Client: The target is a RidA family protein from Streptomyces: MTDSVRRLASENPWEESFGYSRAVELPTGLVLVSGCTSTVGGQISAGGPYEQAVTAFGVAIDALKELGLGREHVVRTRMYLTHARDVEDVGRAHKELFGEVRPAASMLIVSGFVDPSLVVEVEVEAYRGGAG

The starting binder is a nanobody: QVQLVESGGGLVQVGGSLRLSCVVSGSIDLILGLGWYRQAPGKRREMVADILNDGKTFYAGSVKGRFTISRDNAKKTSYLQMNNVKPEDTGVYYCRLDGYKFYWGQGTQVTVSS

Modelled complex:
């Protein structure tokens, strides 16, 4: 464990503009990953709610891998959707990625995202001692 | 049934090199990535390197610049090239396949001697 909070940056210019990090790791080994969408490199990936969820979780998992962790260390997921009809598609993506990991999870309906073509945003929390 | 078999472990002098191989056999519907993990006695298993299907690679900070992961898809084989090895690299090295389910090899011992 480090004695201080470790912060991971990405190439997203909004991090500088709004003062946030891609992820932070606490000295306890708890890792918080900022909300991820299917926007990668400034481009929104084409696709419906399933494809957006897979891409968004992929961004979050890549951030964990930069910290030496992985999908198996995820202990909490939150899924934010703009449409209740998309629950099953997003749930299917979640099951495929985390079905053996079985994190604590929430799925919530929200009024929208900054870009209206986005229908899913996700957050994950991980724990360095939690692979297992 | 999926099986992973590691090879190439053994005794290596500090500053030396060693190449580990992991051969994947059996039927698997999906491979998302291949990785190498290690465990020293009394320590947790830790990630050393991952290579994803799209070619992205990730390394533990303690091995960056010294170790290189690669794969040969035709041979269904992952490689870990270990250069400039240090005493802290001693441990059992496990291959891992990420196919949504995690598959592990039996491990191969690497011992770094001075």
């Amino acid at each position: 464990m480090t004695d201080s909070v470790r912060r991971l940056a990405s190439e997203n210019p909004w991090e500088e503009s709004f003062g946030y990090s891609r992820a932070v790791e606490l000295p306890t080994g708890l890792v918080l990953v900022s909300g991820c969408t299917s926007t990668v490199g400034g481009q929104i990936s084409a696709g419906g709610p399933y494809e957006q969820a897979v891409t968004a979780f992929g961004v979050a998992i890549d951030a964990l891998k930069e910290l030496g962790l992985g999908r198996e260390h995820v202990v909490r997921t939150r899924m934010y959707l703009t449409h209740a009809r998309d629950v099953e598609d997003v749930g299917r993506a979640h099951k495929e990625l985390f079905g053996e990991v079985r994190p604590a999870a929430s799925m919530l309906i929200v009024s929208g995202f900054v870009d209206p073509s986005l229908v899913v945003e996700v957050e994950v929390e991980a724990y360095r001692g939690g692979a297992g | 049934q999926v099986q992973l078999v590691e090879s190439g472990g053994g005794l290596v002098q500090v500053g030396g090199s060693l190449r580990l191989s992991c051969v994947v056999s059996g039927s698997i519907d999906l491979i998302l990535g291949l990785g190498w993990y290690r465990q020293a006695p009394g320590k947790r298993r830790e990630m050393v390197a991952d290579i994803l299907n799209d070619g992205k690679t990730f390394y533990a900070g303690s091995v960056k610049g010294r170790f290189t992961i690669s794969r040969d898809n035709a041979k269904k084989t992952s490689y870990l090239q270990m250069n400039n090895v240090k005493p802290e690299d001693t441990g059992v090295y496990y291959c891992r396949l990420d196919g949504y389910k995690f598959y592990w090899g039996q491990g191969t011992q690497v011992t770094v001697s001075s």

How does it sit, numbering each chain sequentially?

Consultant: Every structure here, and every gain, loss or tie, is computed rather than measured. The binder lies against a mostly helical, charged patch. In CDR2, Asp50 and Lys56 form salt bridges with target Lys65 and Asp62, while Leu52 and Phe58 rest against Lys65. In CDR3, Arg96 pairs with target Glu72 and Asp98 with Arg71, and Tyr100, Lys101 and Phe102 add packing. Framework Met47 covers target Gly68.

Client: The first trial puts proline in place of Leu32, asparagine for Tyr100, isoleucine for Lys101 and tyrosine for Phe102. Would that improve our hit?

Consultant: No, it is a large predicted setback, with no reliable placement. Leu32 in CDR1 only grazes target Arg71, but the CDR3 trio covers Arg71, Glu72, Glu96, Leu97 and Glu100. Disturbing that packing may be costly, though no single mutation can be blamed.

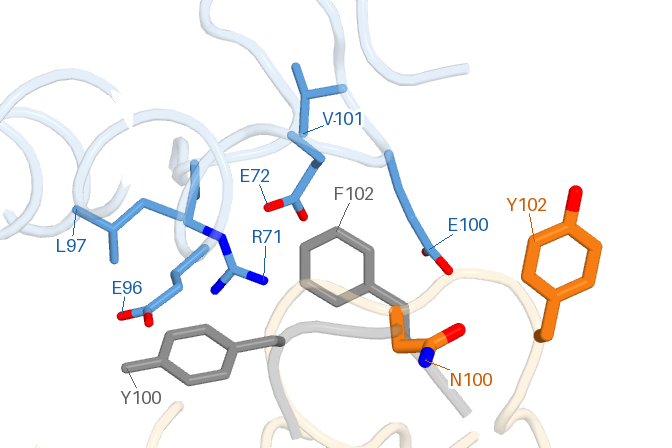
Asn100 and Tyr102 overlaid on the earlier pose near target Arg71, Glu72 and Glu96, with old side chains gray, new ones orange and target residues blue. Each close-up shows one of several predicted models, with close polar atoms joined by dashes; a bond that most other predictions lack is treated as absent in the text.

Client: Can valine in place of Leu32, with isoleucine for Leu34, out-bind the incumbent, our best design so far?

Consultant: No, it is predicted to fall short, and its position is uncertain. Of these CDR1 residues, only Leu32 steadily reaches the target, brushing Arg71. Both replacements branch close to the backbone, which might alter the loop.

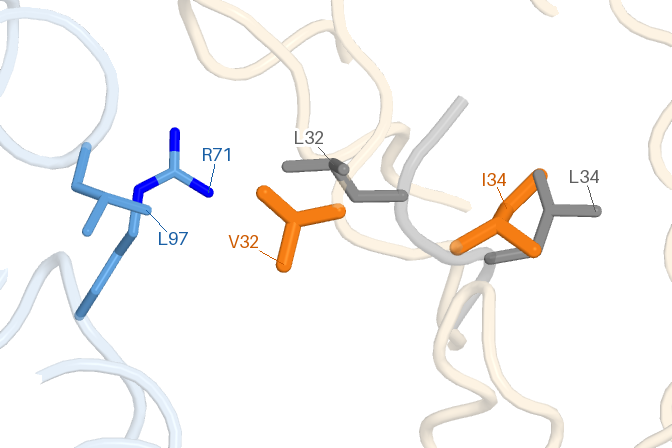
Val32 and Ile34, with target Arg71 and Leu97.

Client: Does valine in place of Leu32 bind more tightly on its own?

Consultant: No, predicted binding is weaker, again without a dependable pose. Shortening this side chain is enough to hurt here, although its faint contact with target Arg71 hardly explains why.

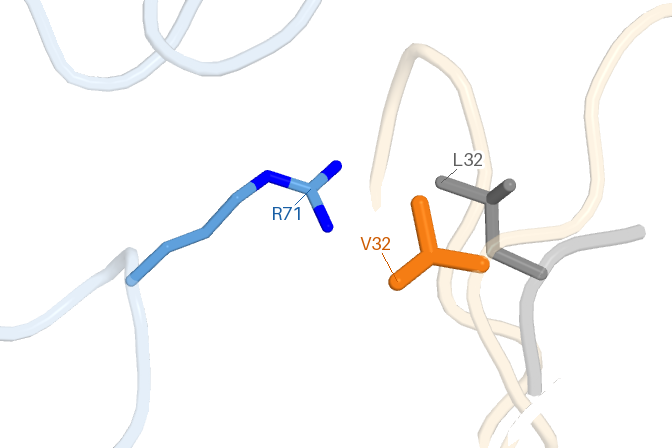
Val32 beside target Arg71.

Client: Does valine in place of Ile28, with asparagine for Leu52, weaken or strengthen the grip?

Consultant: It strengthens the predicted grip, and both mutations carry forward. Position 28 in CDR1 has no lasting target contact either way. In CDR2, Asn52 trades packing on target Lys65 for a hydrogen bond to Asp62. Binder Lys56 loses its bridge to Asp62, while Leu32 settles against target Arg71 and Leu97. An amide plausibly suits this charged spot, but neither mutation is tested alone.

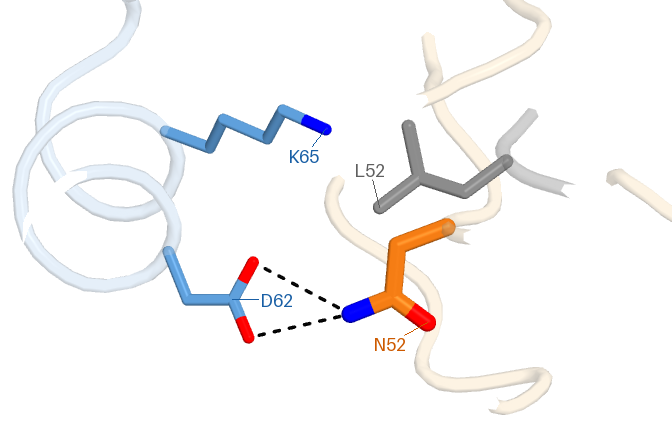
Asn52 with target Asp62 and Lys65.

Client: Would glutamine in place of Arg96 be an improvement?

Consultant: No, the predicted setback is large. This CDR3 arginine forms a salt bridge with target Glu72, and neutral glutamine keeps no steady contact. Framework Tyr37 picks up a hydrogen bond to Glu72, apparently a poor substitute for the charge pair.

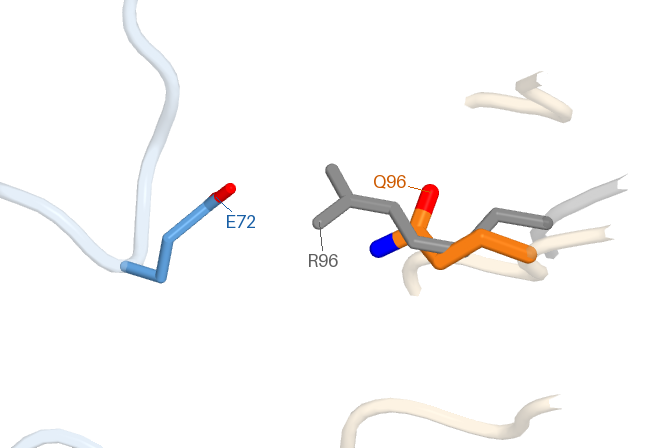
Gln96 and target Glu72.

Client: Take isoleucine in place of Leu30, arginine for Gly33, leucine for Lys101 and tryptophan for Phe102. Can that beat the incumbent?

Consultant: No, it falls far short in the prediction, with no credible pose. Arginine in CDR1 could put positive charge near target Lys65, which Gly33 skims. In CDR3, leucine removes a positive charge beside target Glu100, and tryptophan might crowd Arg71 and Glu72. These possibilities cannot be separated.

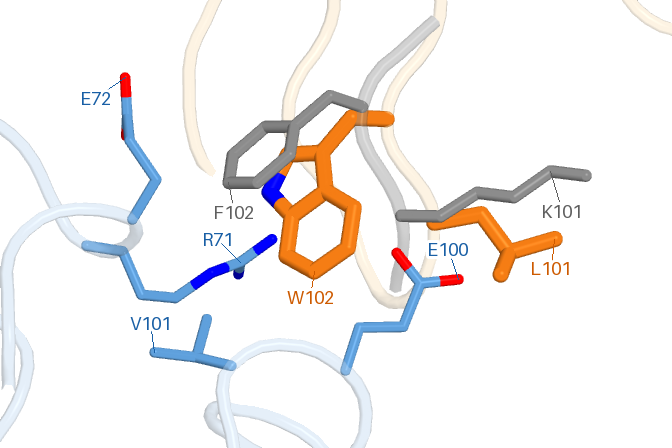
Leu101 and Trp102 overlaid on the earlier pose, with target Arg71, Glu72, Glu100 and Val101.

Client: Is binding tighter with tryptophan in place of Asp98?

Consultant: No, it is predicted to be much weaker, and no clear placement emerges. A bulky neutral ring cannot reproduce this CDR3 aspartate's salt bridge with target Arg71, and may not fit.

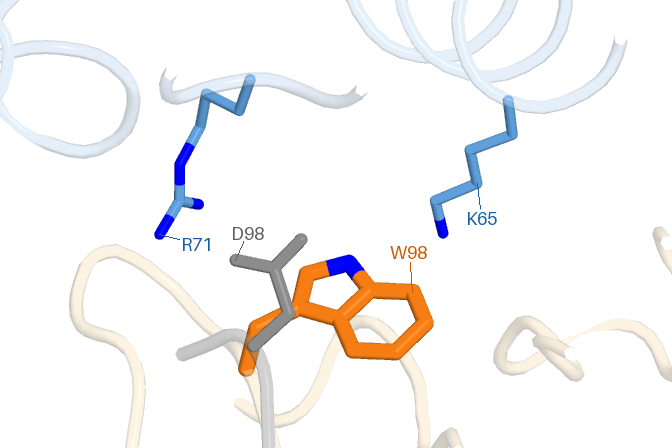
Trp98 overlaid on the earlier pose, with target Lys65 and Arg71.

Client: What does serine in place of Gly99 do to the grip?

Consultant: The predicted grip is essentially unchanged, so glycine stays. The CDR3 backbone hydrogen bond to target Arg71 passes from position 99 to Tyr100. Binder Asn52 gains a bond to target Lys65, while Leu32 and Lys101 lose packing. The changes seem to cancel.

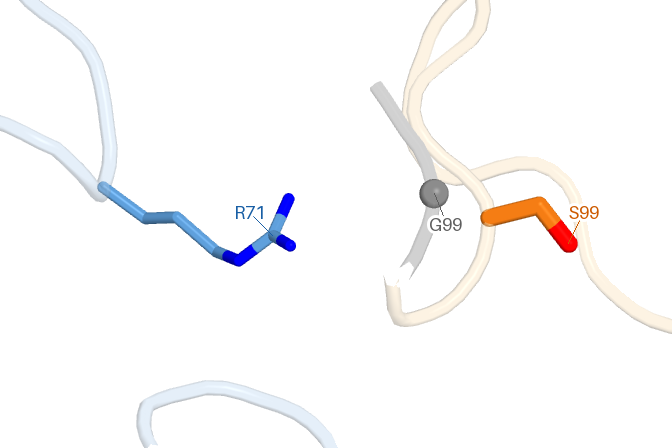
Ser99 near target Arg71.

Client: Would we gain from phenylalanine in place of Leu30, tyrosine for Asn52, aspartate for Phe58 and serine for Asp98?

Consultant: No, that is a major predicted setback, without a trustworthy pose. It removes the side chains that bond to target Asp62 and Arg71. It also replaces the CDR2 ring lying over target Asp62, Lys65 and Glu66 with an acid those carboxylates could repel. Any of these might contribute.

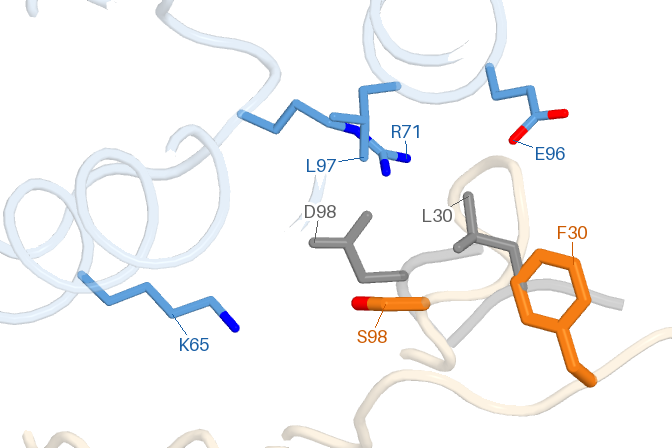
Phe30 and Ser98 overlaid on the earlier pose, with target Lys65, Arg71, Glu96 and Leu97.

Client: Can tyrosine in place of Asp98 out-bind the incumbent?

Consultant: No, it is predicted to fall well behind and finds no settled position. Like tryptophan, it gives up the charge pair with target Arg71. This position seems to favor a small acid, though size and charge change together in both trials.

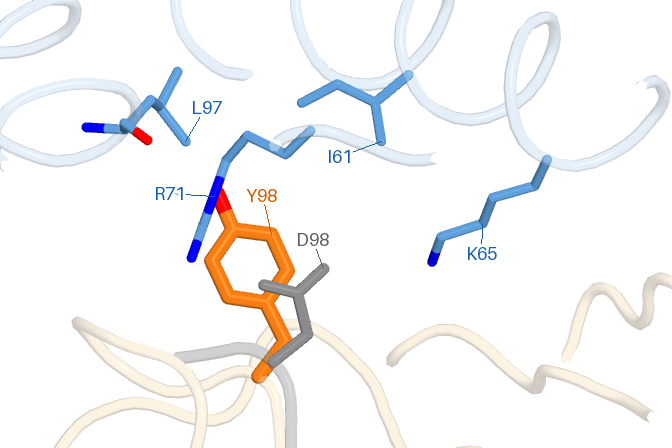
Tyr98 overlaid on the earlier pose, with target Ile61, Lys65, Arg71 and Leu97.

Client: Does the variant with asparagine in place of Leu30 bind more tightly?

Consultant: Yes, it is predicted to, and becomes the incumbent. In CDR1, Leu30 only brushes target Glu96 and Leu97, and Asn30 makes no steady contact. Elsewhere, Asn52 gains a hydrogen bond to target Lys65 and Tyr100 a backbone bond to Arg71, while Leu32 loosens and Lys56 loses a bridge to target Glu66. Similar shifts accompany Ser99 without benefit, so the contacts leave this gain unexplained.

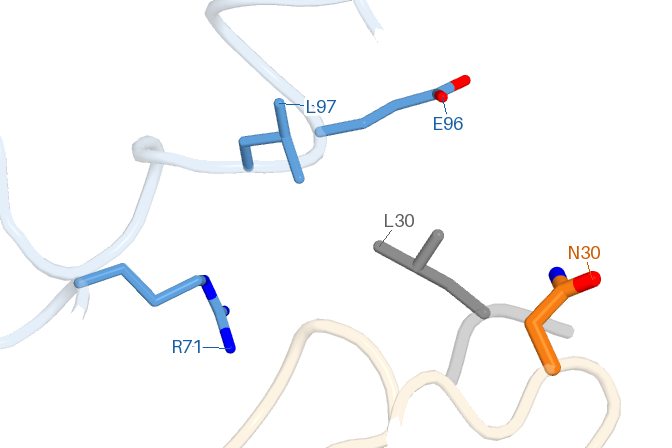
Asn30 with target Arg71, Glu96 and Leu97.

Client: How is the grip with isoleucine in place of Leu32, serine for Asp50, aspartate for Asn52 and histidine for Phe58?

Consultant: Greatly weakened in the prediction, with no convincing pose. Three mutations alter the CDR2 face over target Asp62, Lys65 and Glu66. Serine forfeits the bridge to Lys65, histidine offers a smaller, more polar ring, and Asp52 could repel Asp62. Their separate costs are unknown.

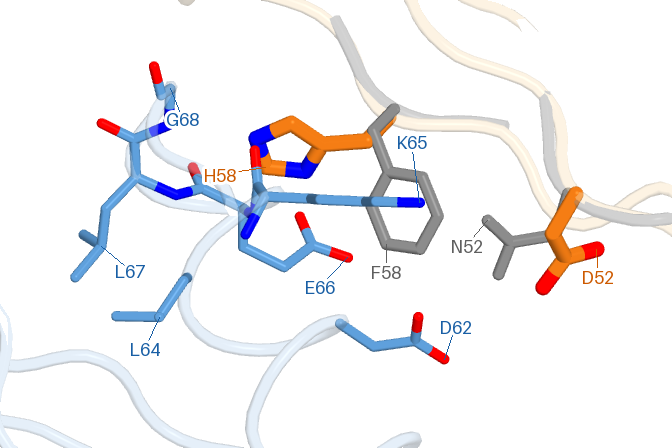
Asp52 and His58 overlaid on the earlier pose, with target Asp62, Lys65 and Glu66.

Client: Would valine in place of Leu32 improve the present incumbent?

Consultant: No, it is again a predicted setback. Leucine lightly touches target Arg71 and Leu97, whereas valine grazes only Arg71. Shorter reach may matter, but these contacts are marginal.

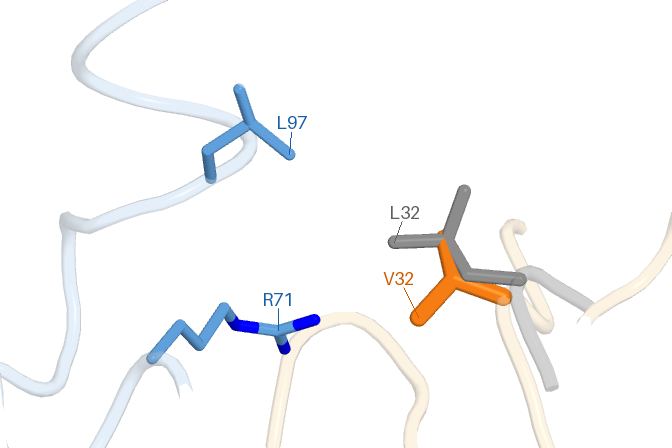
Val32 with target Arg71 and Leu97.

Client: Can valine in place of Leu32, isoleucine for Leu34, tyrosine for Asp50 and lysine for Asp54 out-bind the incumbent?

Consultant: Yes, the prediction says it can, and all four carry forward. Tyr50 gives up the salt bridge to target Lys65 but still packs there; a ring can lie along lysine's hydrocarbon stem. Val32 now presses against target Arg71, and Phe102 reaches target Val101. Binder Asp98 loses its bridge to Arg71, and Asn52 and Tyr100 each lose a hydrogen bond. Ile34 and Lys54 make no steady contact. Since Val32 fares worse in earlier trials, alone or with Ile34, the CDR2 mutations probably help, perhaps only in combination.

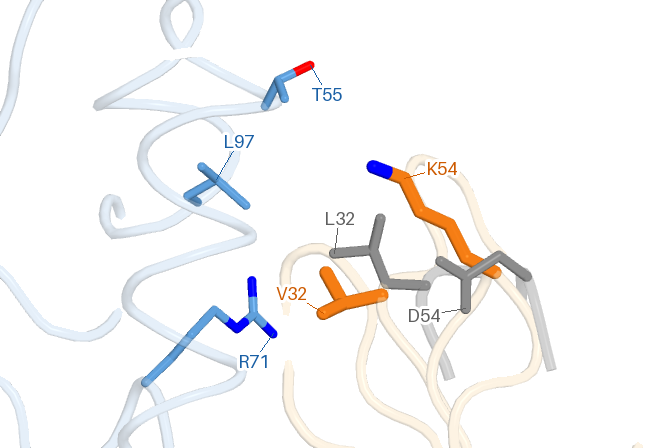
Val32 and Lys54, with target Thr55, Arg71 and Leu97.

Client: Is binding tighter with glycine in place of Asn30, methionine for Val32, arginine for Tyr50 and aspartate for Asn52?

Consultant: No, predicted binding is far weaker, and the binder sits differently. Met32 packs against target Val54, Glu96 and Leu97. Arg50 leaves target Lys65, pairing with Glu96 but approaching positive Arg92, and Asp52 lacks asparagine's bond to Asp62. Like charges facing Lys65 and Asp62 may disfavor the earlier pose.

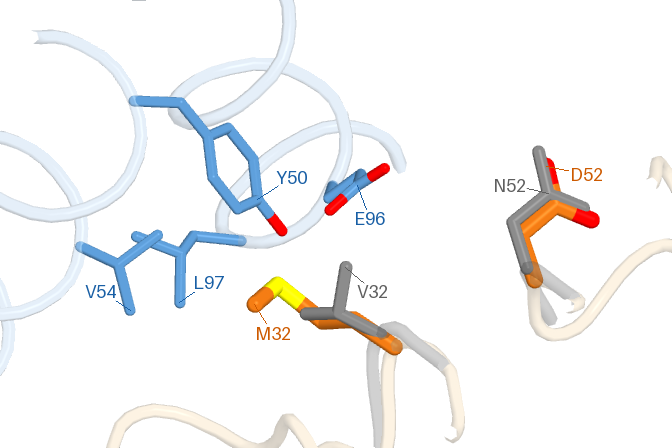
Met32 and Asp52 with target Tyr50, Val54, Glu96 and Leu97, the old binder overlaid on the new pose.

Client: Which design is best overall?

Consultant: The one carrying Val28, Asn30, Val32, Ile34, Tyr50, Asn52 and Lys54. It is predicted to bind far better than the start, with a confidently modelled interface: QVQLVESGGGLVQVGGSLRLSCVVSGSVDNIVGIGWYRQAPGKRREMVAYINNKGKTFYAGSVKGRFTISRDNAKKTSYLQMNNVKPEDTGVYYCRLDGYKFYWGQGTQVTVSS

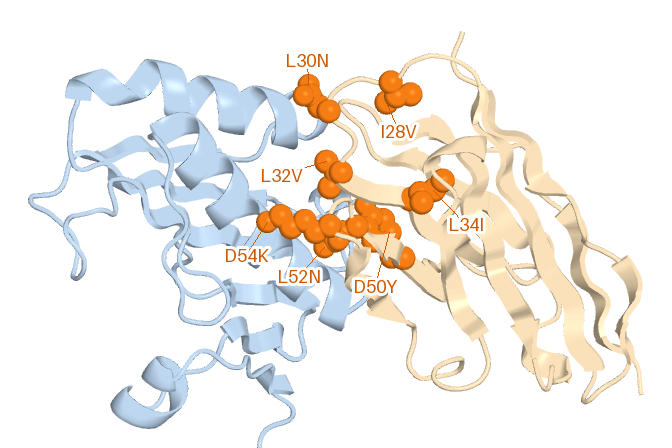
The final complex, target pale blue and binder pale orange, with side chains that differ from the start as orange spheres.

Client: What does this target want from a binder?

Consultant: The predictions favor complementary charges flanked by aromatic packing. The clearest evidence supports binder Arg96 opposite target Glu72, and a small acid at binder position 98, which pairs with target Arg71 in earlier designs and Lys65 in the final one.

In CDR2, the favored design lays Tyr50 and Phe58 against target Lys65, with neutral Asn52 bonding to Asp62 and Lys56 pairing with Glu66. In CDR3, Tyr100, Lys101 and Phe102 cover target Glu96, Glu100, Arg71 and Glu72, though none is tested alone. In CDR1, asparagine beats leucine at position 30, while Val32 comes out ahead only alongside other mutations.

The predictions argue against glutamine at binder position 96 and bulky rings at 98. Less certainly, since these changes come only in groups, they discourage an acid at 52 and replacing Phe58 or Phe102.